Reading mutations in a minibinder against Legionella toxin CptA

The starting design is a 70-residue minibinder that rests its second and third helices against CptA, a toxin from Legionella. Nothing here has been assayed: the structures and all effects on binding are predicted by a model.

Target sequence: MLNLSNCMINLDKSAIYVRLASLIYSSVMVVLYYSAWPWFLKLPGFFLLLFLFLRIKATSIPGSCSLLVHTNSNWQLHDVHGQQKTYTKMRVVMSAGLFFLVEFSHEKQRKLVVIFSDQISKKDFRLLNVIGKVN

Starting binder: SPPDELKEYRKQADEVIEELKKGPSMENDYKLLDIDLAVDKIEASPEDFEEQENLKQKIANMFREIFRPY

The predicted pose of the binder on its target:
Amino acid sequence: MLNLSNCMINLDKSAIYVRLASLIYSSVMVVLYYSAWPWFLKLPGFFLLLFLFLRIKATSIPGSCSLLVHTNSNWQLHDVHGQQKTYTKMRVVMSAGLFFLVEFSHEKQRKLVVIFSDQISKKDFRLLNVIGKVN
Amino acid sequence: SPPDELKEYRKQADEVIEELKKGPSMENDYKLLDIDLAVDKIEASPEDFEEQENLKQKIANMFREIFRPY
């Protein structure tokens, strides 16, 4: 029987994620600027923070997970590089109107994924809400 | 009328649930979701609340089986 998938959720780039990251990194840069640290520590710190933020902005996908598939009673997480990892259990840990916090587990392995509302279609957002209510 | 709408949606849900029991289908998952949302929007009289809630629970049970909570 070729029953391949119960659902397939595409995770697009998130402007919300980038905005939150910019807010957090800007706040840390302000704290670094007003700190009592010597300039030879502050300057590398600024460049490190900028580098990390630009990496986040370039991908714009939390955790680099671009596709979520449920098939054969298993959950598959596909990353942006085409690699996948299979989990047997999925739990919606928290659902806020802005994002979902989802835990995938297989035996001793656990992965926590943040999914923002602008990464998915309205229909998939509603489906995740239903999954969270029934789990 | 709300009683007729509930009866129609129950028929549609039963058909989708039977298809899902034959095998997983993403289209049928979304159909069942659409039915759940439509049933939730029905403004039923107090006389019909029990049937409305029964249908919503049937749909929720099917989603629970599909996605098997831990």

On binder helix 2, Tyr30, Leu33 and Leu37 follow a target helix along Lys123, Asp124, Arg126, Leu127 and Val130. The binder's Pro24, Met26 and Asp29 meet a target strand at Asn6, Cys7 and Met8. From binder helix 3, Phe63 and Arg64 reach target Val130 and Val134, while Phe67 sits between the target's helix and strands.

1. The mutant carrying G23S, M26N and F63I is predicted to be strongly affinity-lowering. In the baseline, Met26 lies against target Cys7 and Met8, Phe63 covers target Val130, and Gly23 has no lasting partner. The mutant cannot be placed reliably on the target, and the loss cannot be assigned to any one of the three mutations.

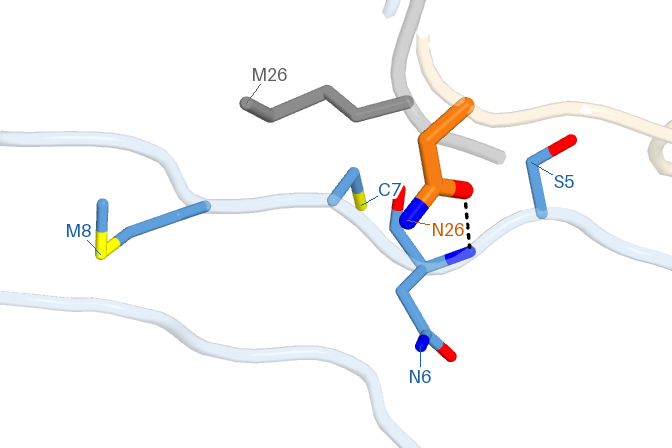
M26N beside target Ser5, Asn6, Cys7 and Met8, with the old side chain gray, the new one orange and target residues blue. Dashes in these pictures mark polar contacts in a single prediction; the text follows the consensus of the predictions, so the two can differ.

2. With G23L installed, the design is expected to be a far inferior binder. Gly23 makes no consistent target contact, yet the mutant has no dependable binding mode. Glycine allows backbone angles that other residues disfavor, so the loop leading into helix 2 may need it for its shape.

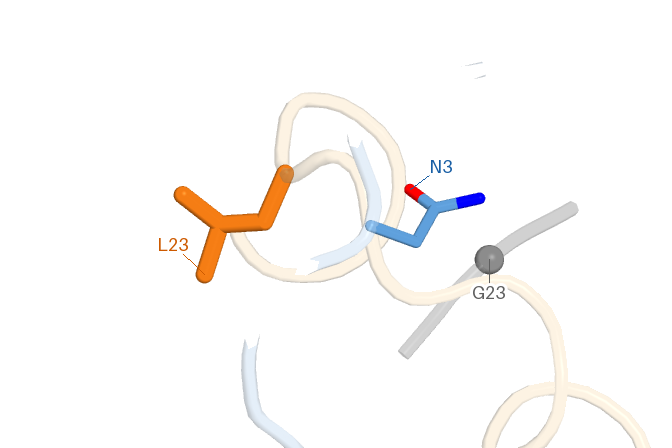
G23L laid onto the baseline pose, near target Asn3.

3. When R68F is applied, modelled binding weakens. Arg68, in the binder's tail, only grazes target Asn135, so there is little direct contact to lose. The mutant's placement is uncertain, and the contacts do not explain the drop. The starting design remains the baseline.

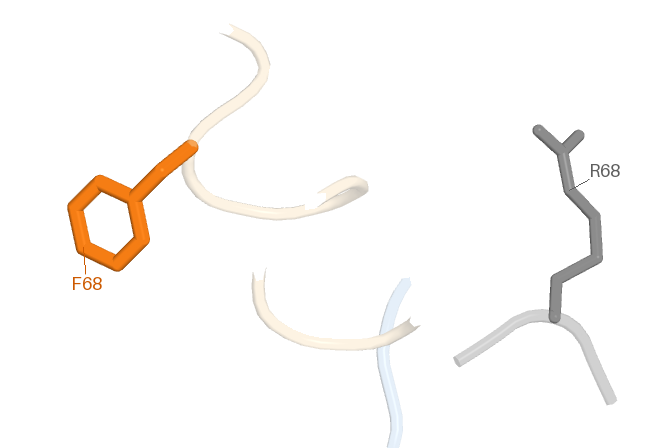
R68F laid onto the baseline pose, with no target residue close enough to draw.

4. The D29M and D36Y pair is computed to be affinity-enhancing. Binder position 29 shifts from target Asn6 to Leu127, and Tyr36 settles against target Val130, which Asp36 hardly reached. Replacing two carboxylates near hydrophobic side chains plausibly makes that surface easier to bury, though neither mutation is tested alone. Nearby, target Leu127 trades binder Phe67 for Phe63, and some contact with the target strand is lost. Both mutations enter the baseline.

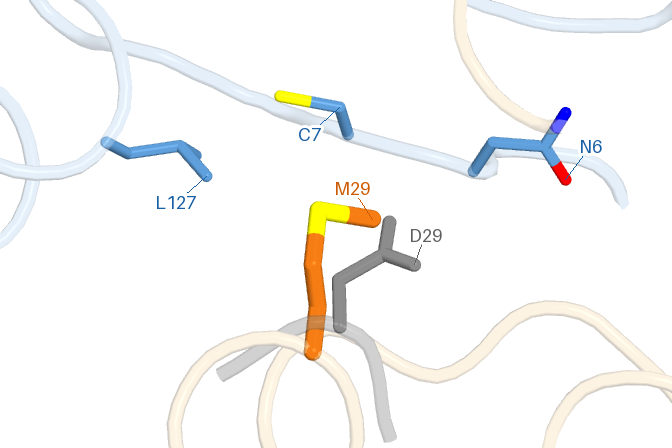
D29M with target Asn6, Cys7 and Leu127.

5. With Y30I in place, the prediction is a much poorer binder. Tyr30 lies along target Lys123 and hydrogen-bonds to target Asp124. Isoleucine is shorter and has no hydroxyl, so it probably cannot do both jobs, and no convincing bound arrangement emerges. Tyr30 stays.

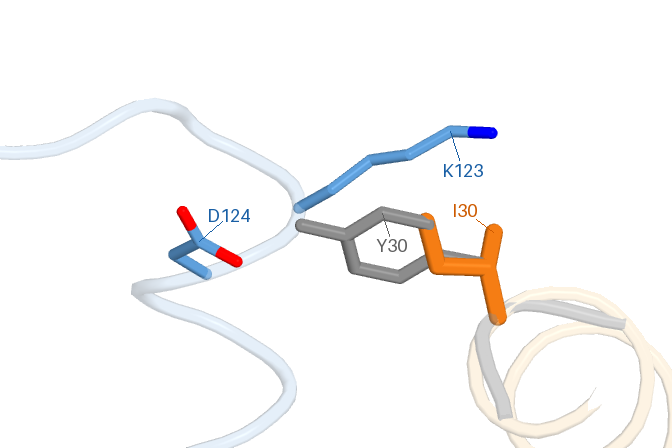
Y30I overlaid on the baseline pose, with target Lys123 and Asp124.

6. When Y70N is applied, binding is predicted to strengthen. The binder's terminal Tyr70 rests on target Ser73, whereas Asn70 just skims target Asn72, Ser73 and Asn74, and binder Phe63 loses target Leu127. A small amide may suit this polar loop while the tail lies here, but the contacts offer no clear reason for the gain. Asn70 is carried forward.

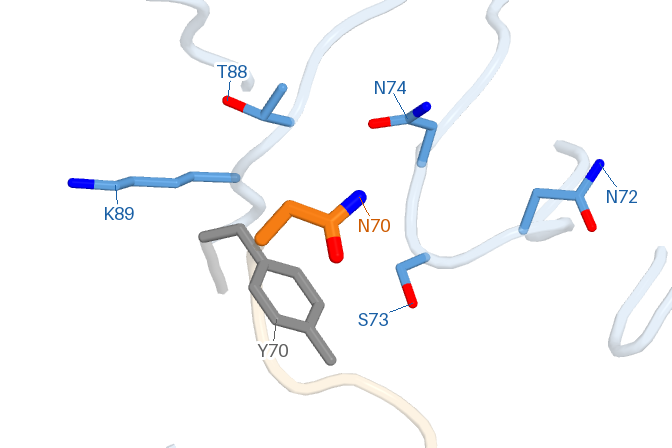
Y70N with target Asn72, Ser73, Asn74, Thr88 and Lys89.

7. Mutant R68K is modelled as roughly affinity-preserving. Arginine and lysine both make only glancing contact with target Ser73. Exchanging one long, positive side chain for another at the rim presumably changes little, and the baseline keeps Arg68.

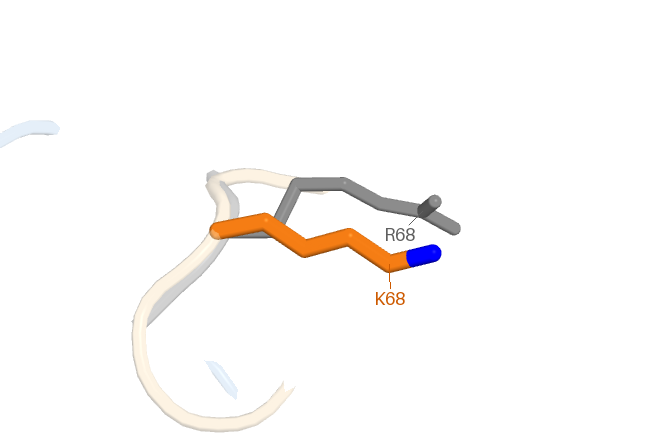
R68K, with no target residue near enough to show.

8. With L37Y, R64E and P69S installed, the design is expected to be an about equivalent binder. Tyr37 keeps target Arg126 and adds Val130. Glu64 touches target Val134 but lacks arginine's hydrogen bond to its backbone, and Ser69 gives up proline's contact with target Lys89. Elsewhere, binder Asp34 gains a salt bridge to target Arg126. Gains and losses may cancel, and none of the mutations is kept.

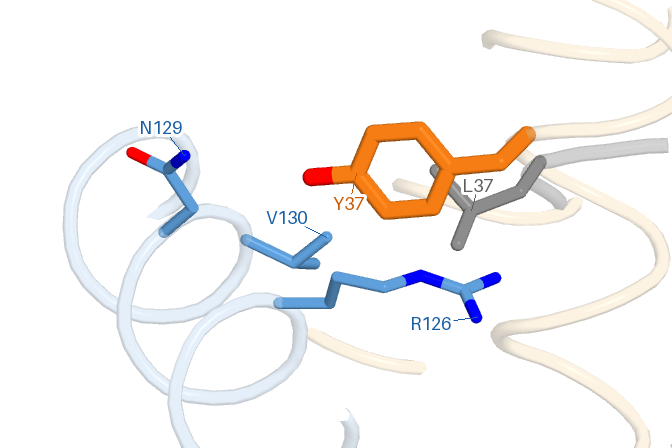
L37Y with target Arg126, Asn129 and Val130.

9. When F67L is applied, computed binding weakens sharply. Phe67 nestles among target Cys7, His70, Trp75 and Ile131, linking the strands to the helix. Leucine is also hydrophobic, but the mutant finds no trustworthy pose, which suggests that this site needs the size and flat face of the ring. The baseline is unchanged.

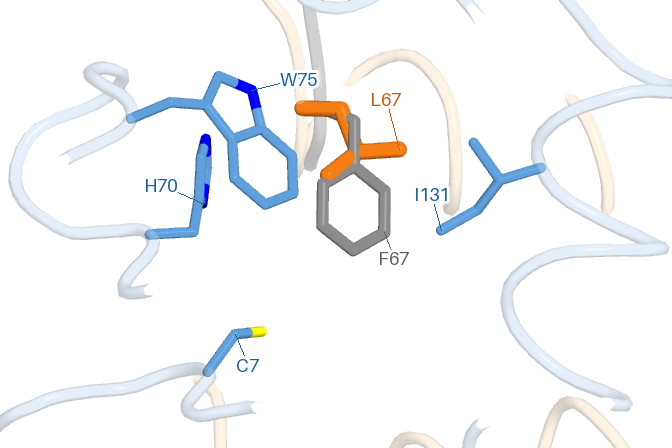
F67L among target Cys7, His70, Trp75 and Ile131.

10. The combination of Y30R, A38D and R68Y is predicted to lower affinity greatly. Arg30 forms a salt bridge with target Asp124 but loses tyrosine's contact with target Lys123, while position 38 stays off the interface. Tyr68 reaches target Ile131, Val134 and Asn135 and hydrogen-bonds to the Ile131 backbone. Losing Tyr30 is a reasonable suspect given Y30I, although this mutant cannot separate the causes. All three are dropped.

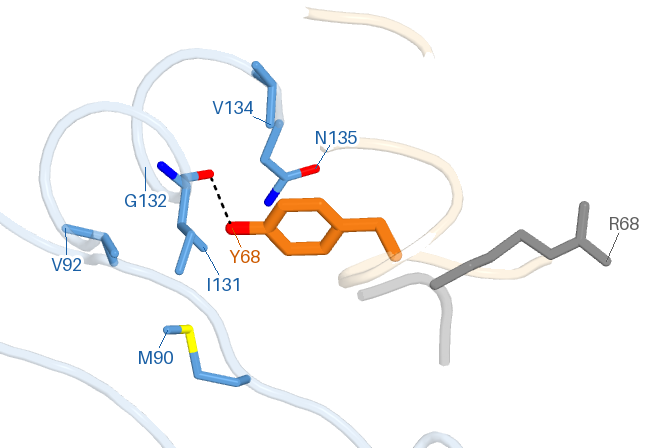
R68Y with target Met90, Val92, Ile131, Gly132, Val134 and Asn135.

11. With M26E installed, the model predicts a superior binder. Glu26 preserves methionine's contact with target Cys7 and adds a hydrogen bond to target Ser5, so it seems to offer both a nonpolar stem and a useful polar tip. Binder Pro24 and Ile66 pick up target Leu4 and Asn6, respectively, and target Leu127 passes from binder Met29 to Tyr30. Glu26 joins the baseline.

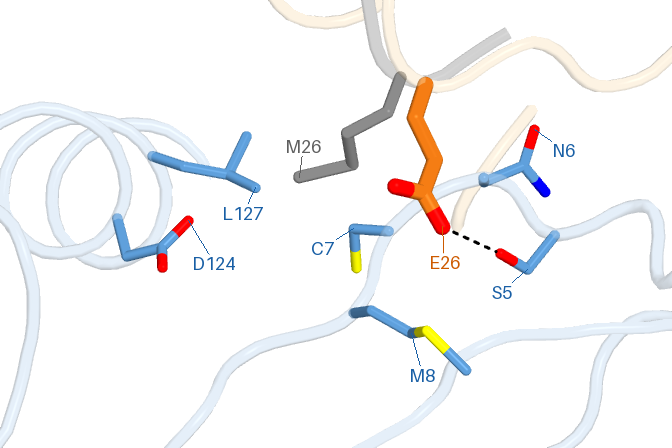
M26E with target Ser5, Asn6, Cys7, Met8, Asp124 and Leu127.

12. When Y36A, R68F and N70Y are applied together, binding is expected to strengthen. Ala36 gives up target Val130, but the tail engages a new surface. Where Arg68 only brushed target Ser73, Phe68 lies against target Met90, Ile131, Val134 and Asn135. Tyr70 replaces the loosely held asparagine, takes over target Lys89 from binder Pro69, and hydrogen-bonds to the backbone of target Met90. Since Phe68 and Tyr70 each fared worse in earlier comparisons, their value probably depends on the surrounding sequence. All three are carried forward.

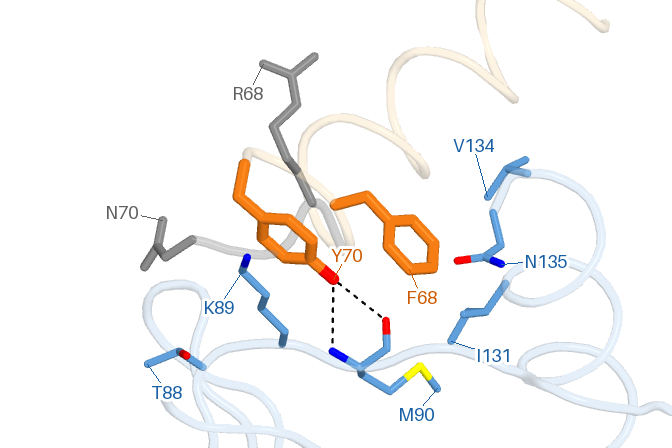
N70Y and R68F, with the old binder laid onto the new pose, beside target Thr88, Lys89, Met90, Ile131, Val134 and Asn135.

13. The L33F and F68I mutant is computed to be severely affinity-lowering. Leu33 fits among target Arg126, Leu127 and Val130, where a ring might be too bulky, and isoleucine might not span the patch that Phe68 covers. With no reliable structure for the mutant complex, either or both could be responsible. Neither is kept.

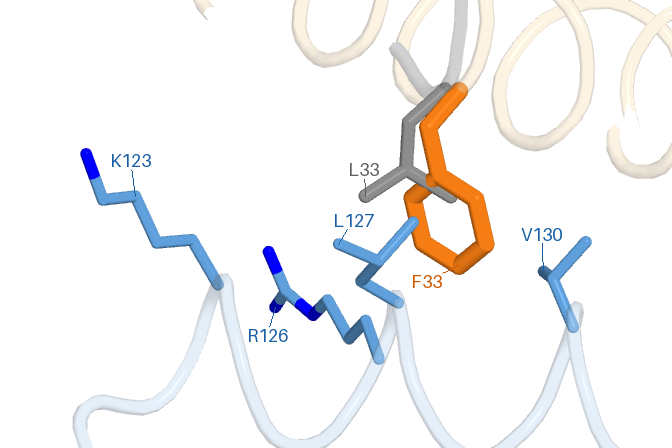
L33F laid onto the baseline pose, with target Lys123, Arg126, Leu127 and Val130.

14. With Y30R alone, the design is predicted to be a far inferior binder. Tyr30 now touches target Lys123 and Leu127 while hydrogen-bonding to Asp124, and the mutant has no well-defined placement. Arginine can pair with that aspartate, as in mutant 10, but charge apparently does not make up for the ring. The baseline retains tyrosine.

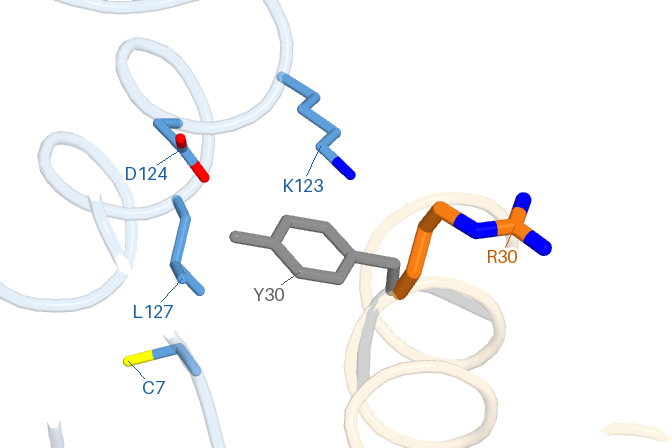
Y30R overlaid on the baseline pose, with target Cys7, Lys123, Asp124 and Leu127.

15. When F68M is applied, modelled binding falls steeply. Without Phe68 against target Met90, Ile131, Val134 and Asn135, the binder cannot be positioned with any certainty. This single mutation shows that Phe68 matters in the current baseline, perhaps because a rigid ring anchors the tail better than a flexible thioether. Phe68 stays.

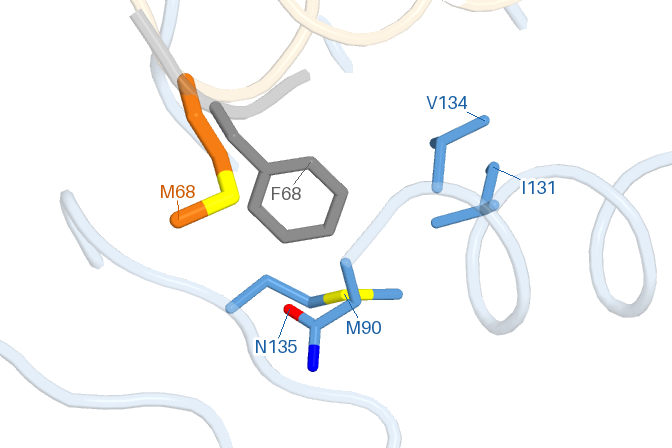
F68M laid onto the baseline pose, with target Met90, Ile131, Val134 and Asn135.

16. The F68M and Y70N pair is predicted to be strongly affinity-lowering. Met68 still reaches target Ile131, Val134 and Asn135 but misses Met90, and Asn70 keeps neither of tyrosine's contacts with target Lys89 and Met90. Binder Glu26 also loses its hydrogen bonds to target Ser5. The tail appears to release the target strand, and Y70N, helpful earlier, does not rescue Met68. The baseline stands.

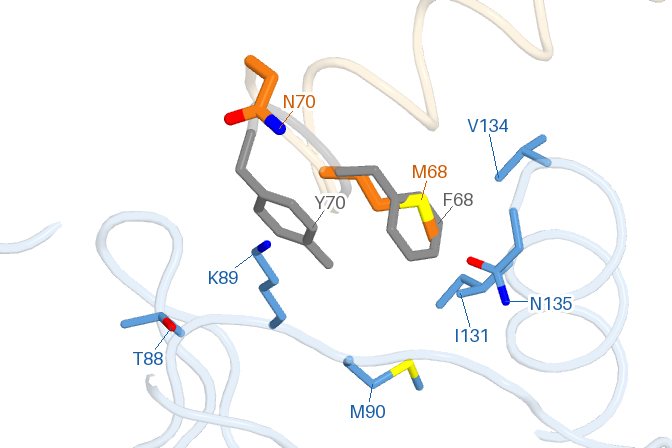
F68M and Y70N with target Thr88, Lys89, Met90, Ile131, Val134 and Asn135.

The best design overall is mutant 12, which differs from the start by M26E, D29M, D36A and R68F. It is predicted to bind far better than the start, and its interface is modelled with confidence.

Final binder: SPPDELKEYRKQADEVIEELKKGPSEENMYKLLDIALAVDKIEASPEDFEEQENLKQKIANMFREIFFPY

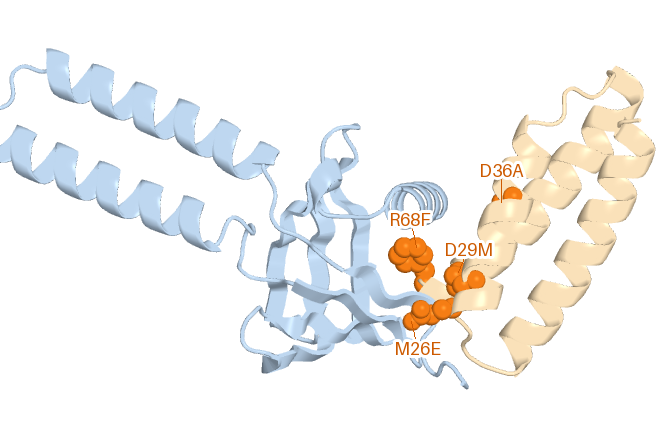
The whole final complex, with the target pale blue, the binder pale orange and side chains that differ from the start as orange spheres.

For this target, the predictions favor an interface carried by aromatic side chains. Binder position 30 wants tyrosine, to cover target Lys123 and Leu127 and hydrogen-bond to Asp124. Position 67 wants phenylalanine among target Cys7, His70, Trp75 and Ile131. In the final background, binder Phe68 bridges target Met90 and the end of the target helix, with binder Tyr70 alongside on the strand, although neither is favored in every background.

Around these anchors, the favored design places nonpolar Met29, Leu33 and Phe63 over target Leu127 and Val130, and Glu26 where it can hydrogen-bond to target Ser5. Binder positions 37, 64 and 69 look more tolerant, on the evidence of one combined mutant. The predictions argue against keeping aspartates at both binder positions 29 and 36, putting a bulky residue in place of Gly23, or trading the rings at 30, 67 and 68 for nonaromatic side chains, even hydrophobic ones.